User: What chemical problem does the bacterial DUF6306 domain-containing protein pose for a binder?

Model: The site is helical and mixes aromatic and small hydrophobic side chains with many charged ones, mostly acidic. A binder has to cover the greasy parts without burying charges unpaired.

User: Here is the target: MIDRMQALLEAERAGVQCLAAMADGTPAGEKKDFLVFLRDDEGRFCGGLYRLIQARGGTPTDKVGAFVEKVLALPGEAERLALLIKGQAWVVRKIDEIPPAEMNPEEKAFFADMKEAHVVNIEACRKYLPAAG

And here is the starting 82-residue minibinder: MSEFYKKRALLSLLRFLVRLFVSIARYVPGAGSSEAEELVEELYEMFDKAIERIKSFNEEDIIEIFRAVVSKVIKFVEELRR

Co-folded model of the target and the binder:
Amino acid sequence: MIDRMQALLEAERAGVQCLAAMADGTPAGEKKDFLVFLRDDEGRFCGGLYRLIQARGGTPTDKVGAFVEKVLALPGEAERLALLIKGQAWVVRKIDEIPPAEMNPEEKAFFADMKEAHVVNIEACRKYLPAAG
Amino acid sequence: MSEFYKKRALLSLLRFLVRLFVSIARYVPGAGSSEAEELVEELYEMFDKAIERIKSFNEEDIIEIFRAVVSKVIKFVEELRR
């Protein structure tokens, strides 16, 4: 469980950095507010993962996933968003890979919240993508 | 986008309520008992089930979930008072 939560924490940290940069580059308006909401949402999951790792006697890392560098190297906002969505889908898959028997009740509730939030966030993100060519 | 923010607000409200009532179960007289730990597990299970209902957002569903959580906490507190 600790190793799973560390990998997720590092991925969520990368998401926060991506969303912060994307929001900073977006003019004031509905799209910027949405990106800020997502940034804060991923920051909340970082805090939760940090606490759950500590509750298991682990020491949370200070690492940030390399995914952030890949996203920010892309030149356009649409390309960045498309790759961010793939990263969010990776998080959903990693949560789905956790055997239920490995989780205590608090962890089950946390990951159910985290997964559904990401599913809802991904669907909303897709509405800002250009139509698929 | 209004539907998106409504779904996220519902998730946040349910999370807040579960955390609040888990804290109550852990810090009232009788905390640490098998009955208190059963309530904590039940509250987390209710939250898991409620997440599936969020996909079909409905104001009456929110009210029903809220009532169910509050009813469980009231019953637990009444049993502790004796």

Model: All structures and binding outcomes that follow are computational estimates, and none has been measured.

User: What do the binder mutations F4D and Y44T do?

Model: They are predicted to weaken binding. F4, on helix 1, nestles among target F34, F37, V120, N121 and A124, while Y44, on helix 2, meets target P105, E106 and A109. The mutant has no reliable pose. Aspartate plausibly suits that greasy patch poorly, though threonine also removes contact surface.

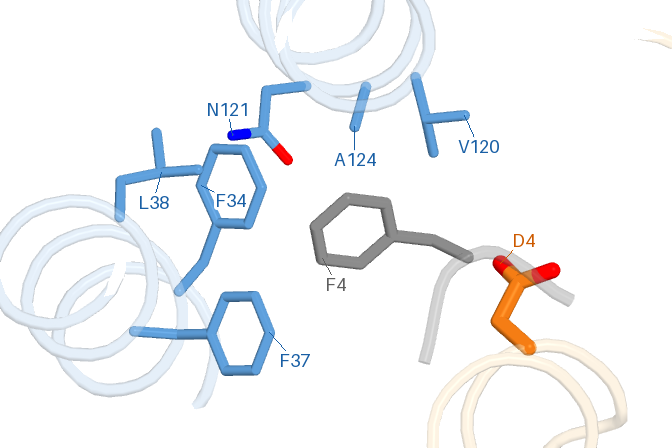
F4D laid onto the earlier pose near target F34, F37 and V120, with the old side chain gray, the new orange and target residues blue. The close-ups each come from a single predicted structure, whose polar contacts are dashed; the description keeps to bonds found in a majority of the models.

User: What about F4L, K7Q, Y44W and I51M?

Model: This mutant ranks lower and cannot be placed confidently. Besides changing both aromatics, it alters K7, which grazes target V120, and helix 2's I51, which contacts target A112 and E116. Staying hydrophobic at 4, 44 and 51 is not enough in this combination.

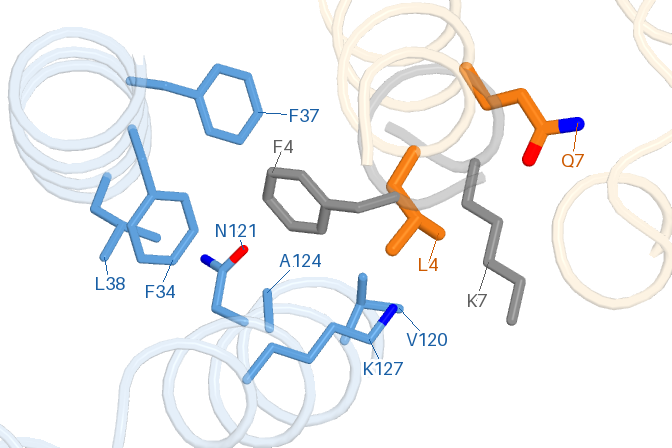
F4L and K7Q with target F34, F37, V120 and K127.

User: And V22A, A25E, Y27E and P29Q, along helix 1?

Model: The modelled interaction gets stronger, making this the baseline. None had a lasting contact before. Now A22 meets target E106, and E25 brushes target P105 and E106. Binder K7 also gains a salt bridge to target E123, and binder R19 no longer sits near target R51, so a small shift in pose may be helping.

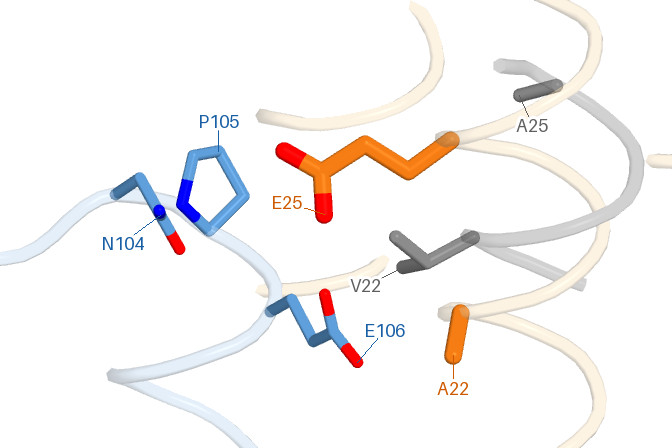
A25E and V22A near target P105 and E106, with the old binder laid onto the new pose.

User: How do V18R and I51A fare?

Model: They are predicted to strengthen binding greatly, and both carry forward. V18, on helix 1, touched only target A109. Arginine lies along target A109 and A112 and forms a salt bridge with E116, a natural use of its long stem and charged tip. Binder position 51 moves from target A112 to E116, and its smaller side chain may make room.

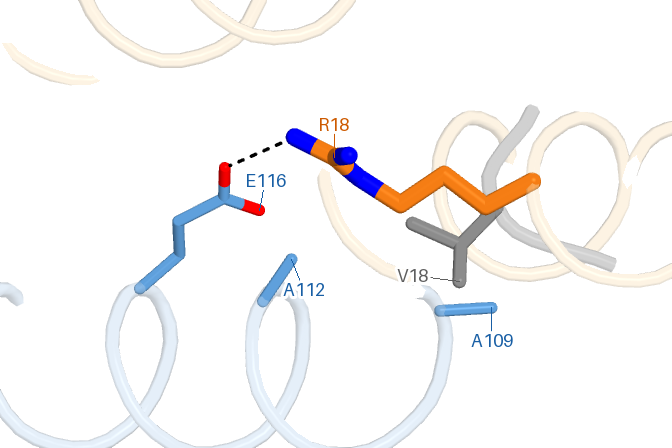
V18R with target A109, A112 and E116, the old binder laid onto the new pose.

User: What happens with F4Y, L11F, D48E and A51F?

Model: The mutant ranks far lower, without a dependable pose. All four add bulk: at the target's aromatic patch, at binder L11's contact with target E116 and V120, and at two helix 2 positions beside target E116. Crowding is plausible, but no single mutation can be blamed.

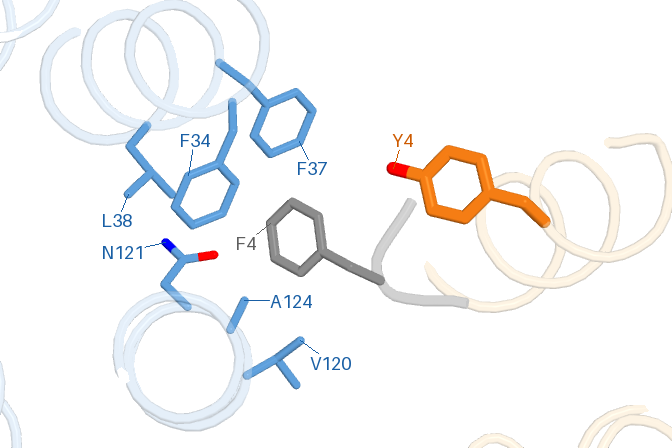
F4Y laid onto the earlier pose among target F34, F37 and A124.

User: And M1S with K55I?

Model: This is expected to be a stronger binder and becomes the baseline. Serine gives up the N-terminal methionine's contacts with target F34 and Y128. On helix 2, lysine lay against target V119 and V120, whereas isoleucine touches only V119. An uncharged side chain may suit that valine better, but lost contacts alone don't explain the gain.

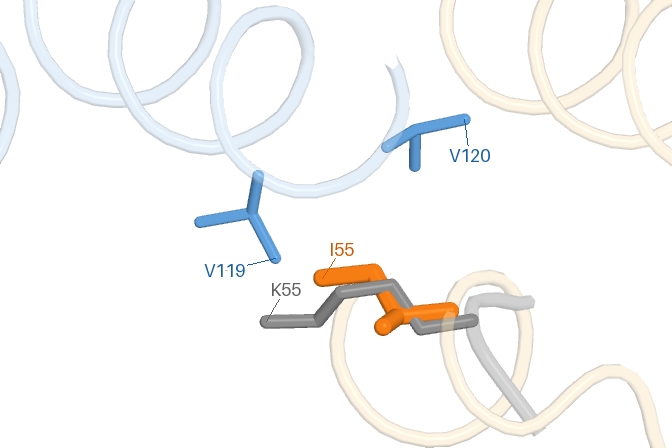
K55I beside target V119 and V120.

User: What about L14I and R26M on helix 1?

Model: Binding is less likely, by the model. Position 14 loses its faint touch on target E116, and methionine cannot keep R26's salt bridge to target E106. The lost charge pair seems the likelier cause.

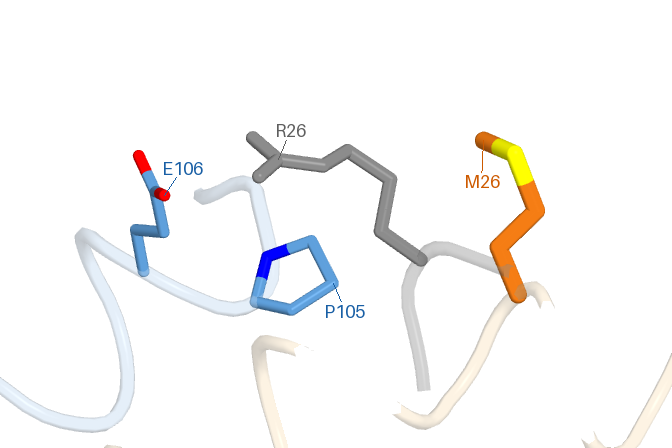
R26M near target P105 and E106.

User: How about L11V and Y44S?

Model: The modelled interaction gets weaker. Leucine rested on target E116 and V120, while the shorter valine only skims them and their neighbors. Serine loses the contact Y44 makes with target K108 in this baseline.

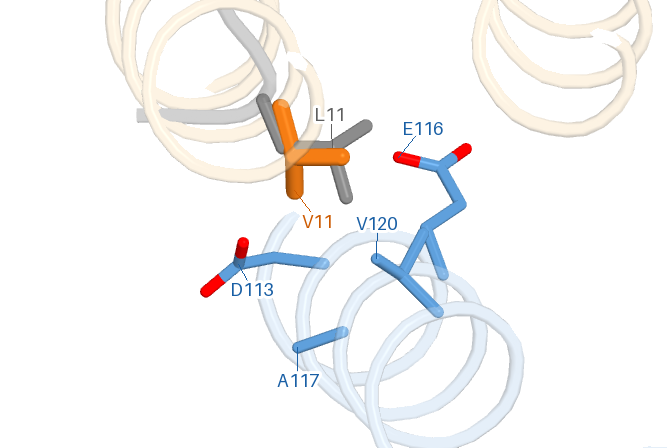
L11V facing target D113, E116, A117 and V120.

User: What do E59L, in a loop, and F76L, on helix 3, do?

Model: The mutant ranks higher, so both are kept. Neither position contacts the target consistently, before or after, so contacts don't explain the result.

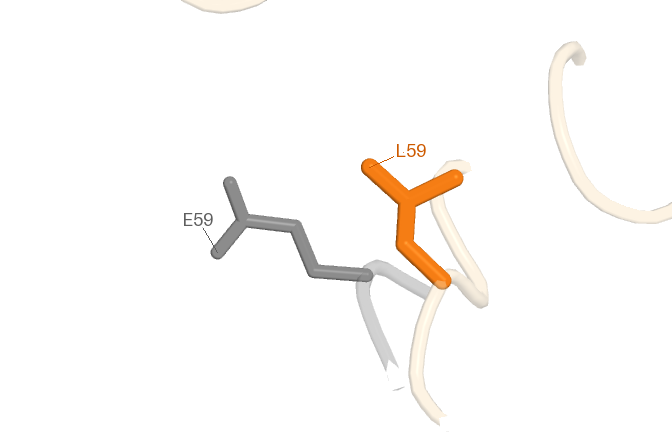
E59L, with no target residue close enough to be drawn.

User: And Y5I together with L11V?

Model: Predicted binding is essentially unchanged, so the baseline stays. Helix 1's Y5 loses its contact with target F37, and V11 again only skims the surface. This hints that Y44S drove the earlier drop, although the baselines differ.

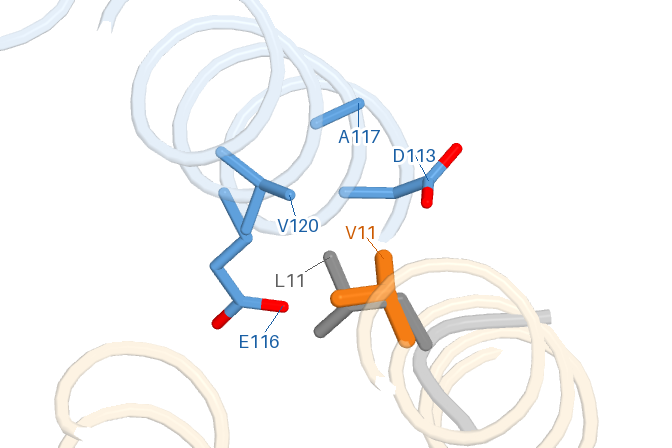
L11V opposite target D113, E116, A117 and V120.

User: What about L14D, A22F, Q29K and I55V?

Model: This is expected to be a much weaker binder, and its pose is uncertain. Aspartate could be repelled by target E116, which L14 grazed. Binder A22 and Q29 both touched target P105, where phenylalanine may not fit, and valine shortens I55's reach toward target E116 and V119. These effects can't be separated.

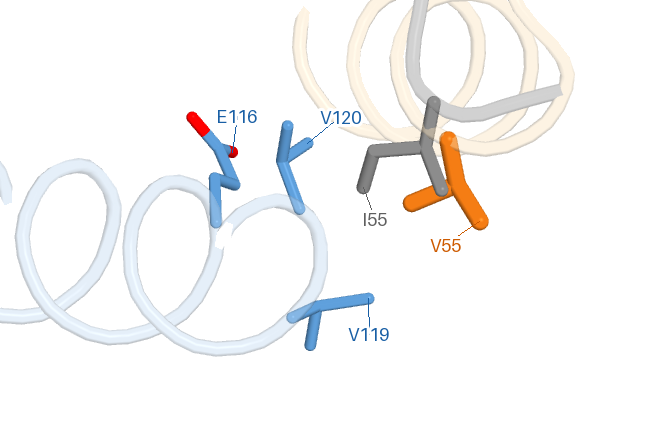
I55V laid onto the earlier pose near target E116, V119 and V120.

User: How do Y5Q and R19M compare?

Model: They rank about level with the baseline and aren't kept. Position 5 again lets go of target F37, suggesting that contact is dispensable. Position 19, on helix 1, just brushes target A109 either way.

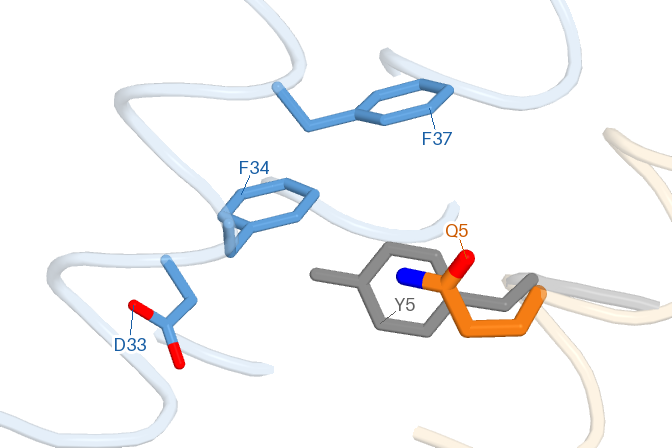
Y5Q near target D33, F34 and F37.

User: And F4R with R26A?

Model: They are predicted to weaken binding sharply. Of F4's five target partners, arginine keeps only F34, probably because a flexible, charged chain replaces the ring poorly. Alanine also gives up the salt bridge to target E106, merely grazing P105.

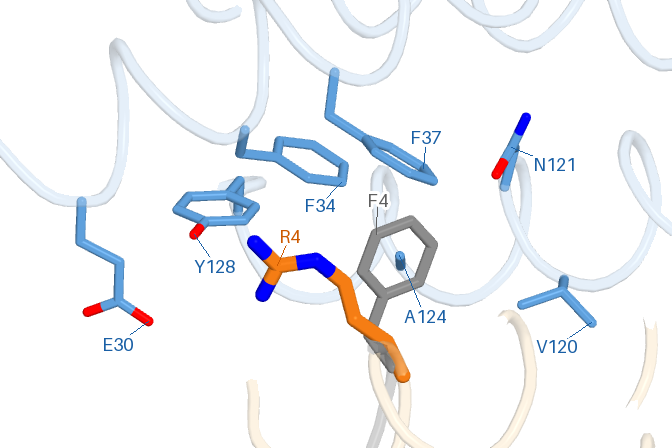
F4R with target F34, F37, V120 and A124.

User: What about F16E and A22E?

Model: The mutant ranks lower. Position 16, on helix 1, has no lasting target contact either way. E22 keeps alanine's contact with target P105 but also meets E106, where like charges may repel.

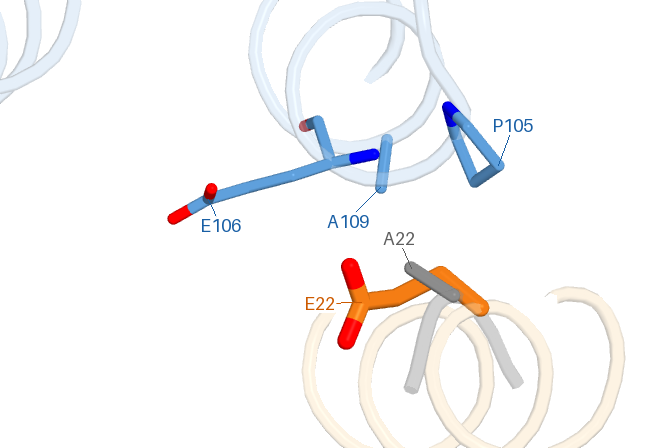
A22E beside target P105, E106 and A109.

User: What happens with K7N and R18S?

Model: Binding is far less likely, by the model, and no trustworthy pose emerges. K7 paired with target E123 and lay on V120, while R18 paired with target E116 and covered A109 and A112. Short, neutral side chains presumably supply neither the charge nor the reach.

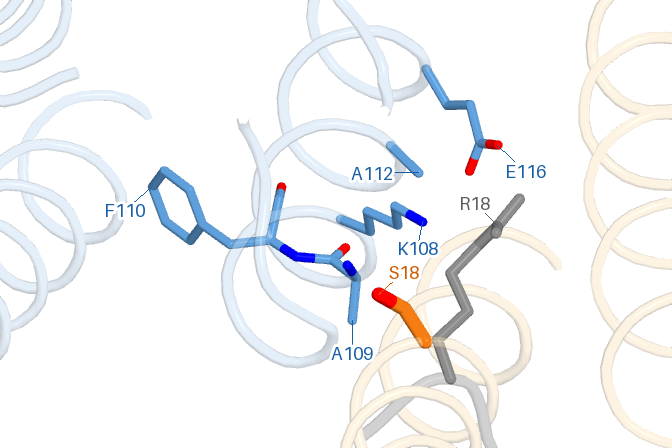
R18S laid onto the earlier pose near target A109, A112 and E116.

User: And L14Q with R15M?

Model: The modelled interaction gets much weaker, even though Q14 gains hydrogen bonds to target D113 and E116. Methionine keeps R15's contact with target D113 and trades the like-charged R44 for F45. Binder R18 gains a salt bridge to target D113 but leaves A112, and binder Y44 leaves target K108. The new polar contacts may not repay the lost packing.

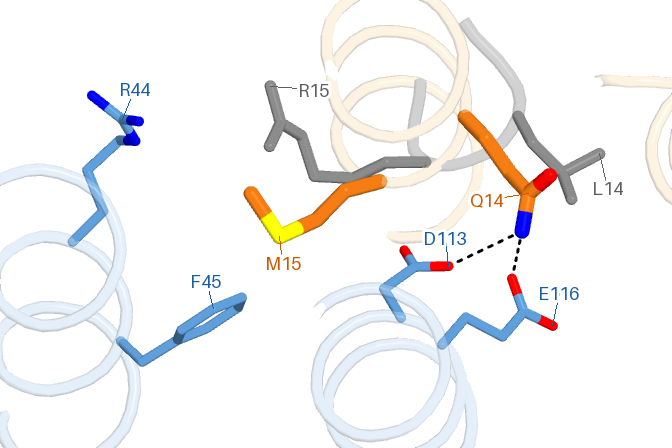
R15M and L14Q with target R44, F45, D113 and E116.

User: Which design is best overall?

Model: The baseline reached with E59L and F76L, which also carries M1S, V18R, V22A, A25E, Y27E, P29Q, I51A and K55I. It ranks far above the start and has a confidently predicted interface.

Its sequence is: SSEFYKKRALLSLLRFLRRLFASIEREVQGAGSSEAEELVEELYEMFDKAAERIISFNLEDIIEIFRAVVSKVIKLVEELRR

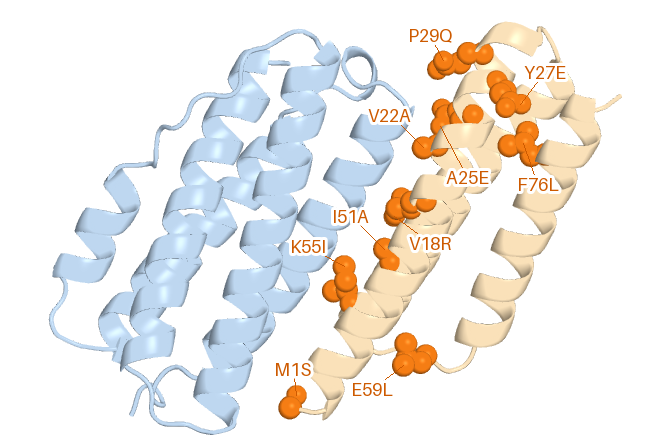
The final complex, with the target pale blue, the binder pale orange and side chains that differ from the start as orange spheres.

User: So what does this target want from a binder?

Model: The predictions favor a helix anchored by phenylalanine at binder position 4, against target F34, F37, V120 and A124. They also favor long, positive side chains facing the acids: binder K7 to target E123, R18 to E116 and R26 to E106. Binder R8 pairs with target D41 and hydrogen-bonds to N121, though it is never varied.

The best design also keeps L11, L14, R15 and Y44, with small alanines at 22 and 51 and isoleucine at 55 against target V119. Binder positions 5 and 19 look tolerant.

The predictions argue against replacing F4, removing those positive charges, placing acids beside target E106 or E116, and putting large rings at 22 or 51. Because the mutations come in groups, each preference is an inference.